# Designing a minibinder against a ketopantoate reductase domain protein

The target, a ketopantoate reductase C-terminal domain-containing protein: MQSVQWGKLLLNLNNPVNALSDLPLRTQLMDRDYRCVVAALQTEALRALKAAGIPPAKVATAPPRWLPWILRLPNSVFTRVAARMLRMDAAARSSMWDDFQQGRTTEIDDLCGAVVRLSQSQGLSAPANGAMCQLIVAHRRGQRMSGAELRAALGI

The starting binder, 91 residues long: MTEEEREAIAFQKDFLQFLKYVLKLIKQNREMLKEDIKEAKRIIRTESGGKREKAKYLLKEYKRALKIAEKDIPVYKRKIKAAKKELKRMQ

In silico complex, binder last:
């Protein structure tokens, strides 16, 4: 199902950010700079999906189009709005982080790469997703990028 | 009315709904914190040792969080008012 696949992709756009953060998911999500990076990736994806006439499926408790708005909330508000998302093991990390640490090929081309390709097919650009692809490919295992460094690298 | 104008109005209605949802959750958080404060105070009064000391720490944290929630409520009320005004201007 194309709609379900894109709905899941929107949530999974956090994975490359988590991998570059070298932090547990919960810790990374509590940092608004990292959340703003994910929100930018999702905003490009949502724009491309709308242009392509593909409505992403609702796979979380909020409509997909609210996800960037939720992520950009101040920490105090975000922890309340996203309480279910934050209910996870404090040490949990993304599968992409694990692949990254093991030197395995990550799924970046199927995540941010897919957003770039969809955007291009619609005559749109996806610069944040494109930059994320480049950062993941160039990144060395064990190197951490702060949320501020990621925002600077993506120009956001 | 163009399709672009129709889409902009739908986006603004959706954003208004989002802001209302956020305010609702902030208000719910405020009420939960009031209850958490009551319970922490009860534990401080009735318990001893580590349990009491943990409750003292939590009471301080709950009071700080309550202050933030109370400051956030008027902020989101103003955002909702502004969003309603913009929606009216667009229609």
């Amino acid at each position: 199902m194309q709609s379900v696949q894109w709905g899941k992709l929107l949530l999974n756009l956090n994975n490359p950010v988590n991998a570059l953060s070298d932090l547990p998911l919960r810790t990374q999500l509590m940092d608004r700079d990292y959340r703003c990076v994910v929100a930018a990736l999702q905003t490009e994806a949502l724009r491309a999906l709308k242009a392509a006439g593909i409505p992403p499926a609702k796979v979380a408790t909020a409509p997909p189009r609210w996800l960037p708005w939720i992520l950009r909330l101040p920490n105090s508000v975000f922890t309340r709005v996203a309480a279910r998302m934050l209910r996870m093991d404090a040490a949990a990390r993304s599968s992409m982080w694990d692949d990254f640490q093991q030197g395995r090929t990550t799924e970046i081309d199927d995540l941010c790469g897919a957003v770039v390709r969809l955007s291009q097919s619609q005559g749109l650009s996806a610069p944040a997703n494109g930059a994320m692809c480049q950062l993941i490919v160039a990144h060395r295992r064990g190197q951490r990028m702060s949320g501020a460094e990621l925002r600077a690298a993506l120009g956001i | 009315m163009t399709e672009e104008e129709r889409e902009a109005i739908a986006f603004q209605k959706d954003f208004l709904q989002f802001l209302k949802y956020v305010l609702k959750l902030i208000k719910q958080n405020r009420e939960m914190l009031k209850e958490d404060i009551k319970e922490a105070k009860r534990i401080i009064r009735t318990e001893s040792g580590g349990k009491r000391e943990k409750a003292k720490y939590l009471l301080k944290e709950y009071k700080r969080a309550l202050k933030i929630a109370e400051k956030d409520i008027p902020v989101y009320k103003r955002k909702i008012k502004a969003a309603k005004k913009e929606l009216k201007r667009m229609q």

The target's site combines hydrophobic residues (A62, W66, W69, I70, L73, V77, V81) with positively charged arginines (R65, R80, R84, R87). All structures and outcomes here are computed; none is measured.

Each mutant is made from the best design so far and compared with it.

## 1. D14F

Problem: Binder D14, in helix 1, forms a salt bridge with target R65 and a hydrogen bond to W66. What happens to predicted binding with D14F?

Solution: It probably deteriorates sharply, so the starting design stays. The mutant cannot be placed reliably on the target, perhaps because phenylalanine can make neither polar bond.

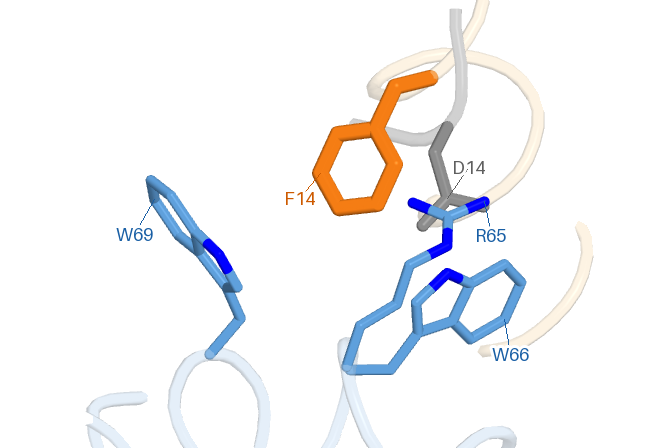
D14F beside target R65, W66 and W69, with the old side chain gray, the new one orange and target residues blue. Here and below, any dashes link polar atoms that lie close in one sampled model; some don't hold up in repeat predictions, and the text doesn't count them.

## 2. Y76W

Problem: Binder Y76, in helix 2, rests on target V77. How does Y76W change modelled binding?

Solution: It leaves predicted binding about as is, and Y76 stays. Tryptophan reaches target L73 as well as V77, without evident benefit.

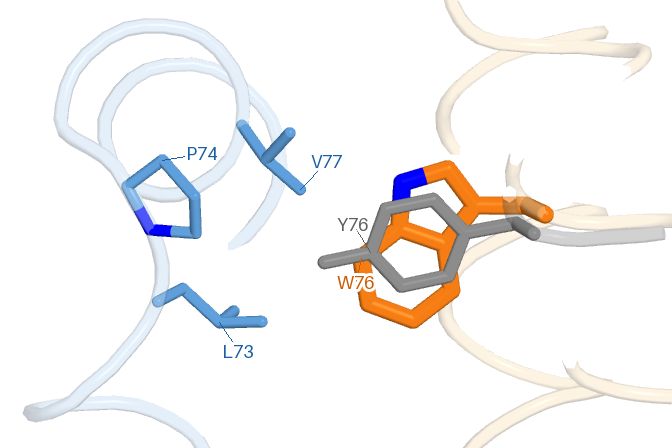
Y76W beside target L73, P74 and V77.

## 3. F18P and Q28D

Problem: In binder helix 1, F18 nestles among target W66, W69, I70 and L73, while Q28 has no lasting contact. Do F18P and Q28D reduce predicted affinity?

Solution: Yes, greatly, and both are dropped. No dependable complex emerges. Proline can strain a helix and aspartate adds negative charge, but this mutant cannot separate their effects.

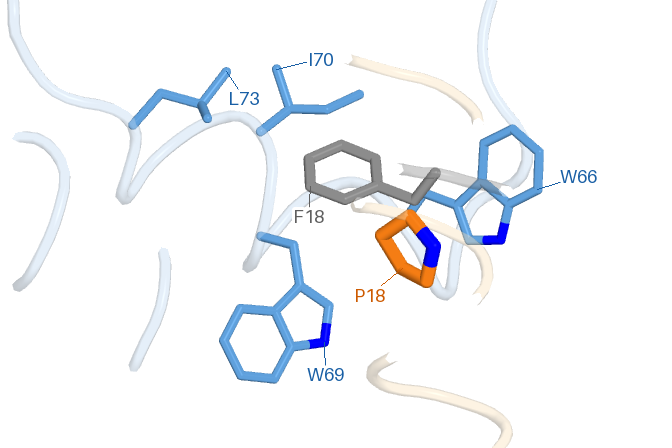
F18P beside target W66, W69, I70 and L73.

## 4. F11N

Problem: Binder F11, in helix 1, lies against target W69. Is F11N a good or bad idea for modelled binding?

Solution: A good idea: predicted affinity rises, and F11N is kept. Asparagine still touches W69, so a ring seems unnecessary here, though this contact does not explain the gain.

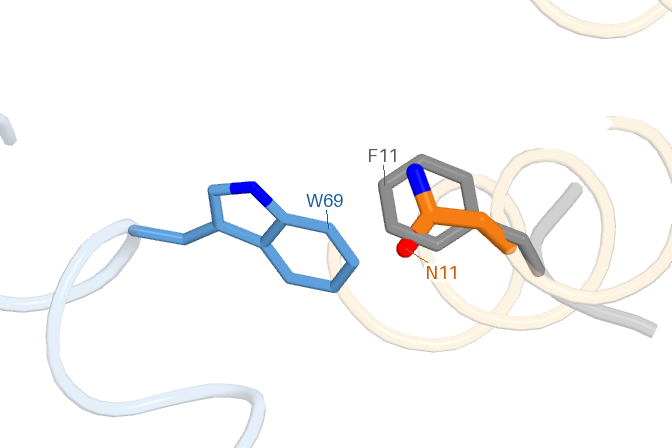
F11N beside target W69.

## 5. D14W and F18I

Problem: Binder D14 bonds with target R65 and W66 and now touches W69; binder F18 meets W66, W69, I70 and L73. Should we expect D14W with F18I to boost binding?

Solution: No, expect a steep decline; neither is kept. The binder's placement becomes uncertain. Losing the salt bridge, the F18 ring or both may be responsible.

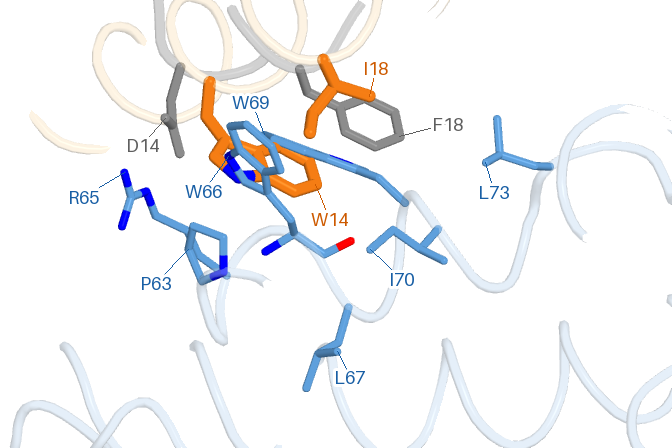
D14W and F18I, laid onto the earlier design's pose, near target R65, W66, W69, I70 and L73.

## 6. Q28E

Problem: Binder Q28 has no consistent partner on the target. What happens to predicted binding with Q28E?

Solution: It probably deteriorates a great deal, so Q28 stays. Glutamate finds no partner either. Binder N11 leaves target W69, while binder E7 gains a salt bridge with target K50. These shifts do not readily explain so large a loss.

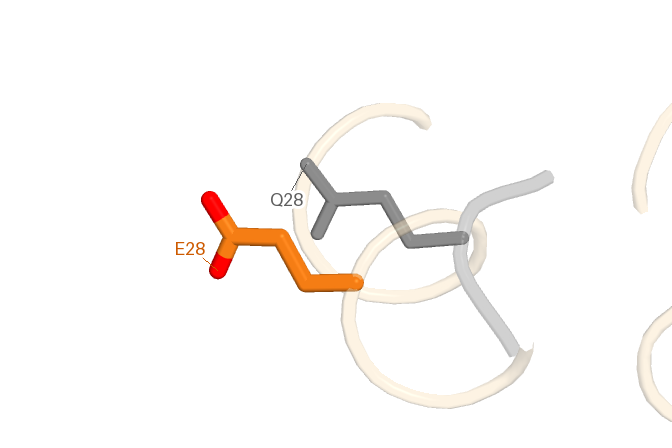
Q28E, with no target residue close enough to draw.

## 7. E7K

Problem: Binder E7, in helix 1, touches target K50. Briefly, how does E7K change modelled binding?

Solution: It erodes predicted binding and is discarded. The contact disappears, plausibly because the two lysines repel each other.

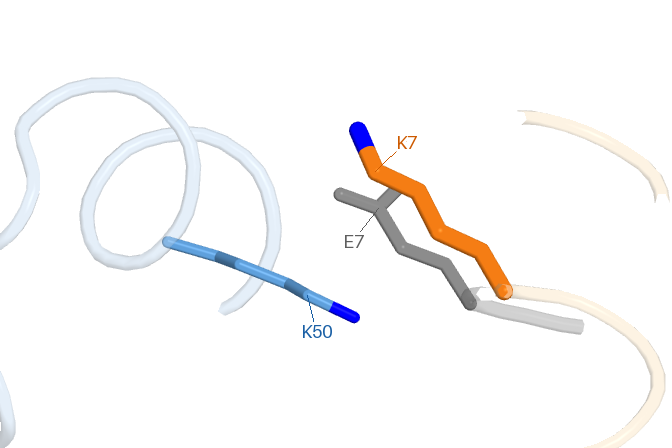
E7K beside target K50.

## 8. Y21W

Problem: Binder Y21, in helix 1, leans on target W66. Does Y21W reduce predicted affinity?

Solution: No, it raises it, and Y21W is carried forward. Tryptophan spans target A62, W66, I70 and V81, probably burying more hydrophobic surface. Binder D14 also settles against W66, and target R80 gains a hydrogen bond with binder N29 and a salt bridge with binder D72.

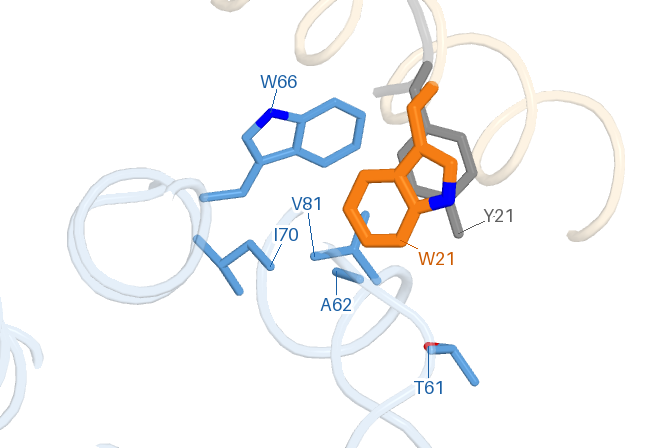
Y21W beside target T61, A62, W66, I70 and V81.

## 9. A65D

Problem: Binder A65, in helix 2, makes a backbone hydrogen bond to target R80. Is A65D a good or bad idea for modelled binding?

Solution: Neither, really. Predicted binding holds steady, and A65 stays. The backbone bond survives, as it needs no particular side chain. Binder Y76 picks up target L73, while binder D72 loses its bridge to R80; these effects may cancel.

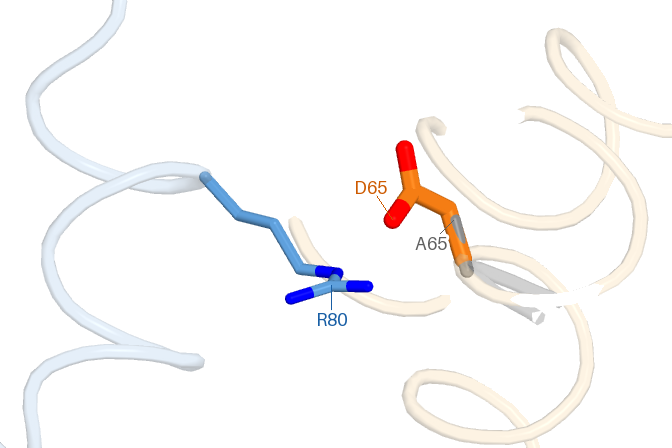
A65D beside target R80.

## 10. L25K and D72H

Problem: Binder L25, in helix 1, touches target V81. Binder D72, in helix 2, hydrogen-bonds to target S76 and pairs with R80. Should we expect L25K with D72H to boost binding?

Solution: Yes, a boost is predicted, and both are kept. Lysine still meets V81, presumably through its hydrocarbon stem. Histidine retains the S76 bond and trades the salt bridge for contact with target V77. Binder V22 loosens from V81, and binder A65 loses its R80 bond. Neither change can be credited alone.

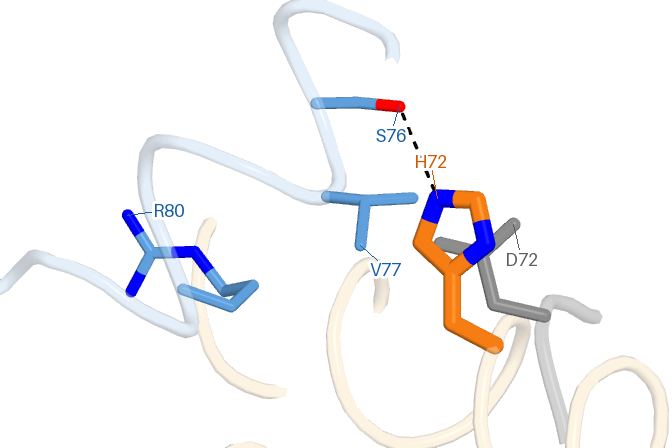
D72H beside target S76, V77 and R80.

## 11. D36N and Y76F

Problem: Binder D36, in helix 1, forms a salt bridge with target R87; binder Y76 rests on target V77. What happens to predicted binding with D36N and Y76F?

Solution: It probably deteriorates severely, and both are dropped. Phenylalanine touches target L73 and V77, but asparagine loses R87, and binder D14 and Q17 no longer lie against target W66. The lost charge pair is a plausible cause, though it is not tested alone.

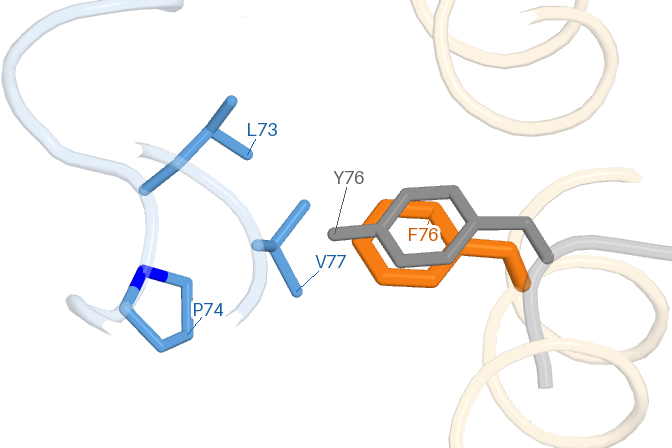
Y76F beside target L73, P74 and V77.

## 12. M32K and Y76N

Problem: Binder M32, in helix 1, grazes target R84; binder Y76 touches target V77. In short, how do M32K and Y76N change modelled binding?

Solution: They leave predicted binding much as is, and neither is kept. Lysine sits near the like charge of target R87, and asparagine loses V77. That contact may be dispensable, unless the changes offset each other.

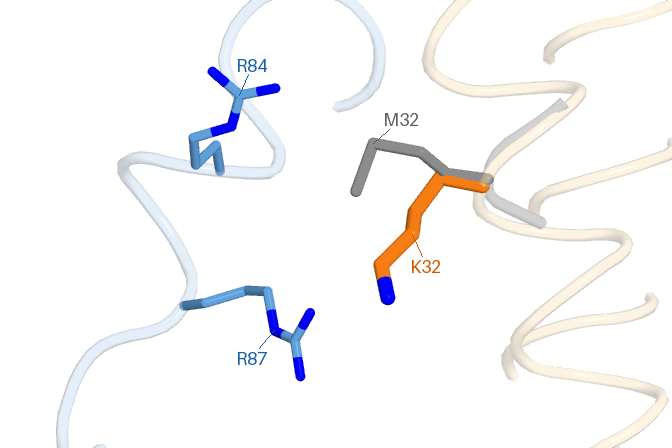
M32K beside target R84 and R87.

## 13. W21L and N29E

Problem: Binder W21 covers target A62, W66, I70 and V81; binder N29, also in helix 1, hydrogen-bonds to target R80. Do W21L and N29E reduce predicted affinity?

Solution: Yes, drastically, so both are discarded. No trustworthy bound arrangement is found. Given the gain from Y21W, losing the broad ring is a likely cause, but N29E may contribute.

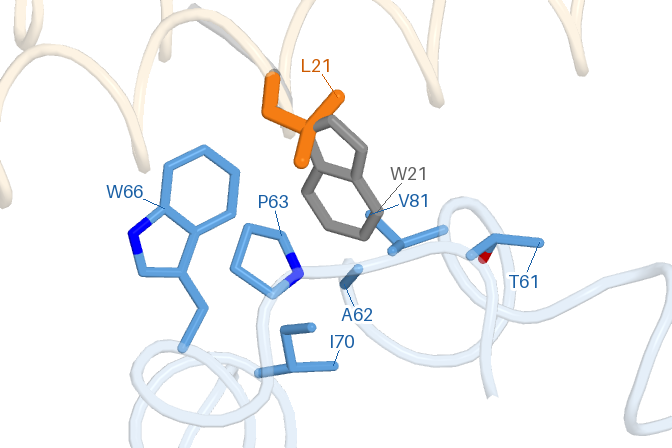
W21L, laid onto the earlier design's pose, near target A62, W66, I70 and V81.

## 14. Q17F

Problem: Binder Q17, in helix 1, lies against target W66. Is Q17F a good or bad idea for modelled binding?

Solution: Neither: predicted binding holds steady, and Q17 stays. Phenylalanine touches the same residue and apparently adds little.

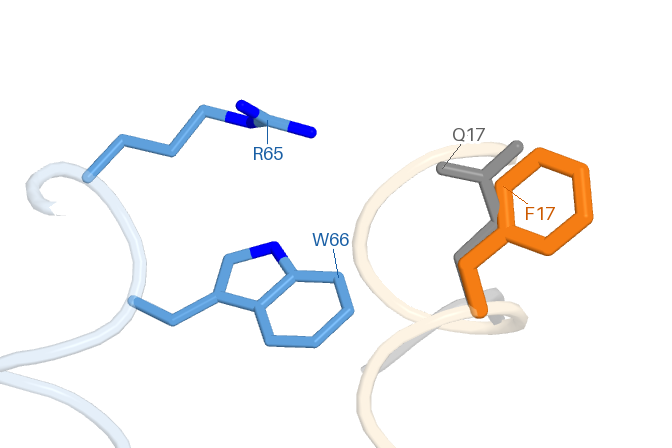
Q17F beside target R65 and W66.

## 15. F18I and V22R

Problem: Binder F18 meets target W66, W69, I70 and L73; binder V22, one turn along, brushes L73, V77 and V81. Should we expect F18I with V22R to boost binding?

Solution: No, expect a large decline; neither is kept. The mutant has no convincing position on the target. Arginine may be poorly tolerated among hydrophobic residues, and branched isoleucine may fit badly, but their effects are not separated.

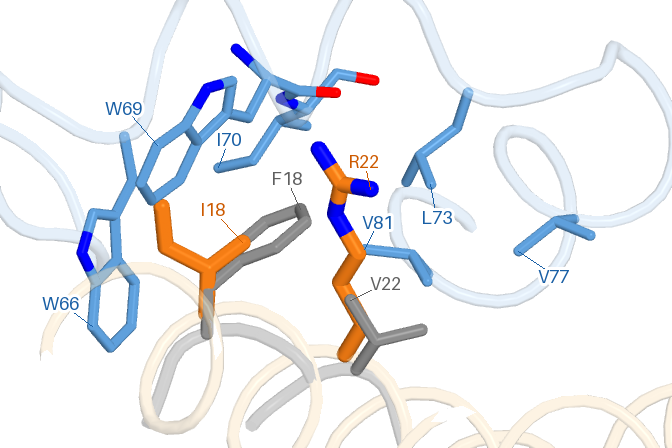
F18I and V22R, laid onto the earlier design's pose, near target W66, W69, I70, L73, V77 and V81.

## 16. F18P

Problem: Binder F18 still contacts target W66, W69, I70 and L73. What happens to predicted binding with F18P alone?

Solution: It probably stays level, and F18 remains. Proline keeps W66 and W69, binder L19 and V22 reach W69, and binder W21 hydrogen-bonds to the backbone of target T61. Binder D14 loses W66 and its close fit against target R65, but keeps the salt bridge. The new contacts may compensate. This casts suspicion on Q28D in mutant 3, although the surrounding sequence differs.

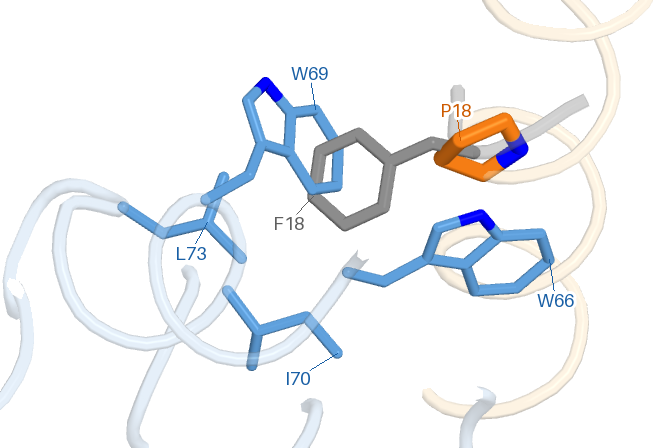
F18P beside target W66, W69, I70 and L73.

## What the predictions favor

The best design overall is mutant 10, which carries F11N, Y21W, L25K and D72H. It is predicted to bind far better than the start, with a confidently modelled interface.

Its sequence: MTEEEREAIANQKDFLQFLKWVLKKIKQNREMLKEDIKEAKRIIRTESGGKREKAKYLLKEYKRALKIAEKHIPVYKRKIKAAKKELKRMQ

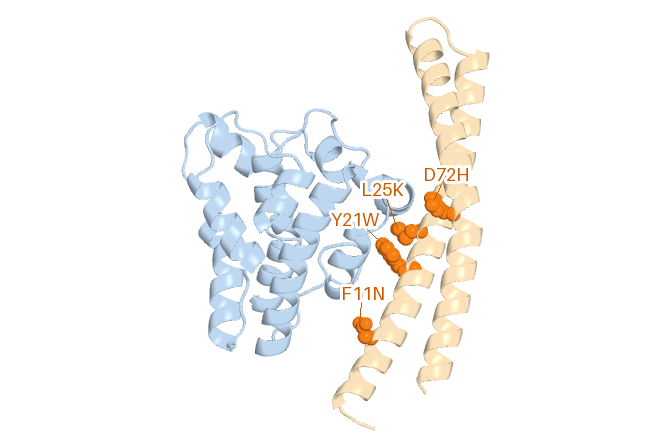
The final complex, with the target pale blue, the binder pale orange and side chains that differ from the start as orange spheres.

The predictions favor a binder whose first helix covers the target's hydrophobic patch, with a broad tryptophan at 21 supported by F15 and F18. Proline is tolerated at 18 in the best design, whereas both mutants containing isoleucine there fare badly.

Around this core, they favor polar partners for the target's arginines: binder D14 for R65 and, on evidence from paired changes only, N29 for R80 and D36 for R87. They also prefer a small polar asparagine at binder position 11, and K25 together with H72 against target V81, S76 and V77. Extra aromatic bulk at binder positions 17 and 76 brings no clear gain.

The changes to avoid in the binder are aromatics at 14, an acid at 28, lysine at 7 and possibly arginine at 22.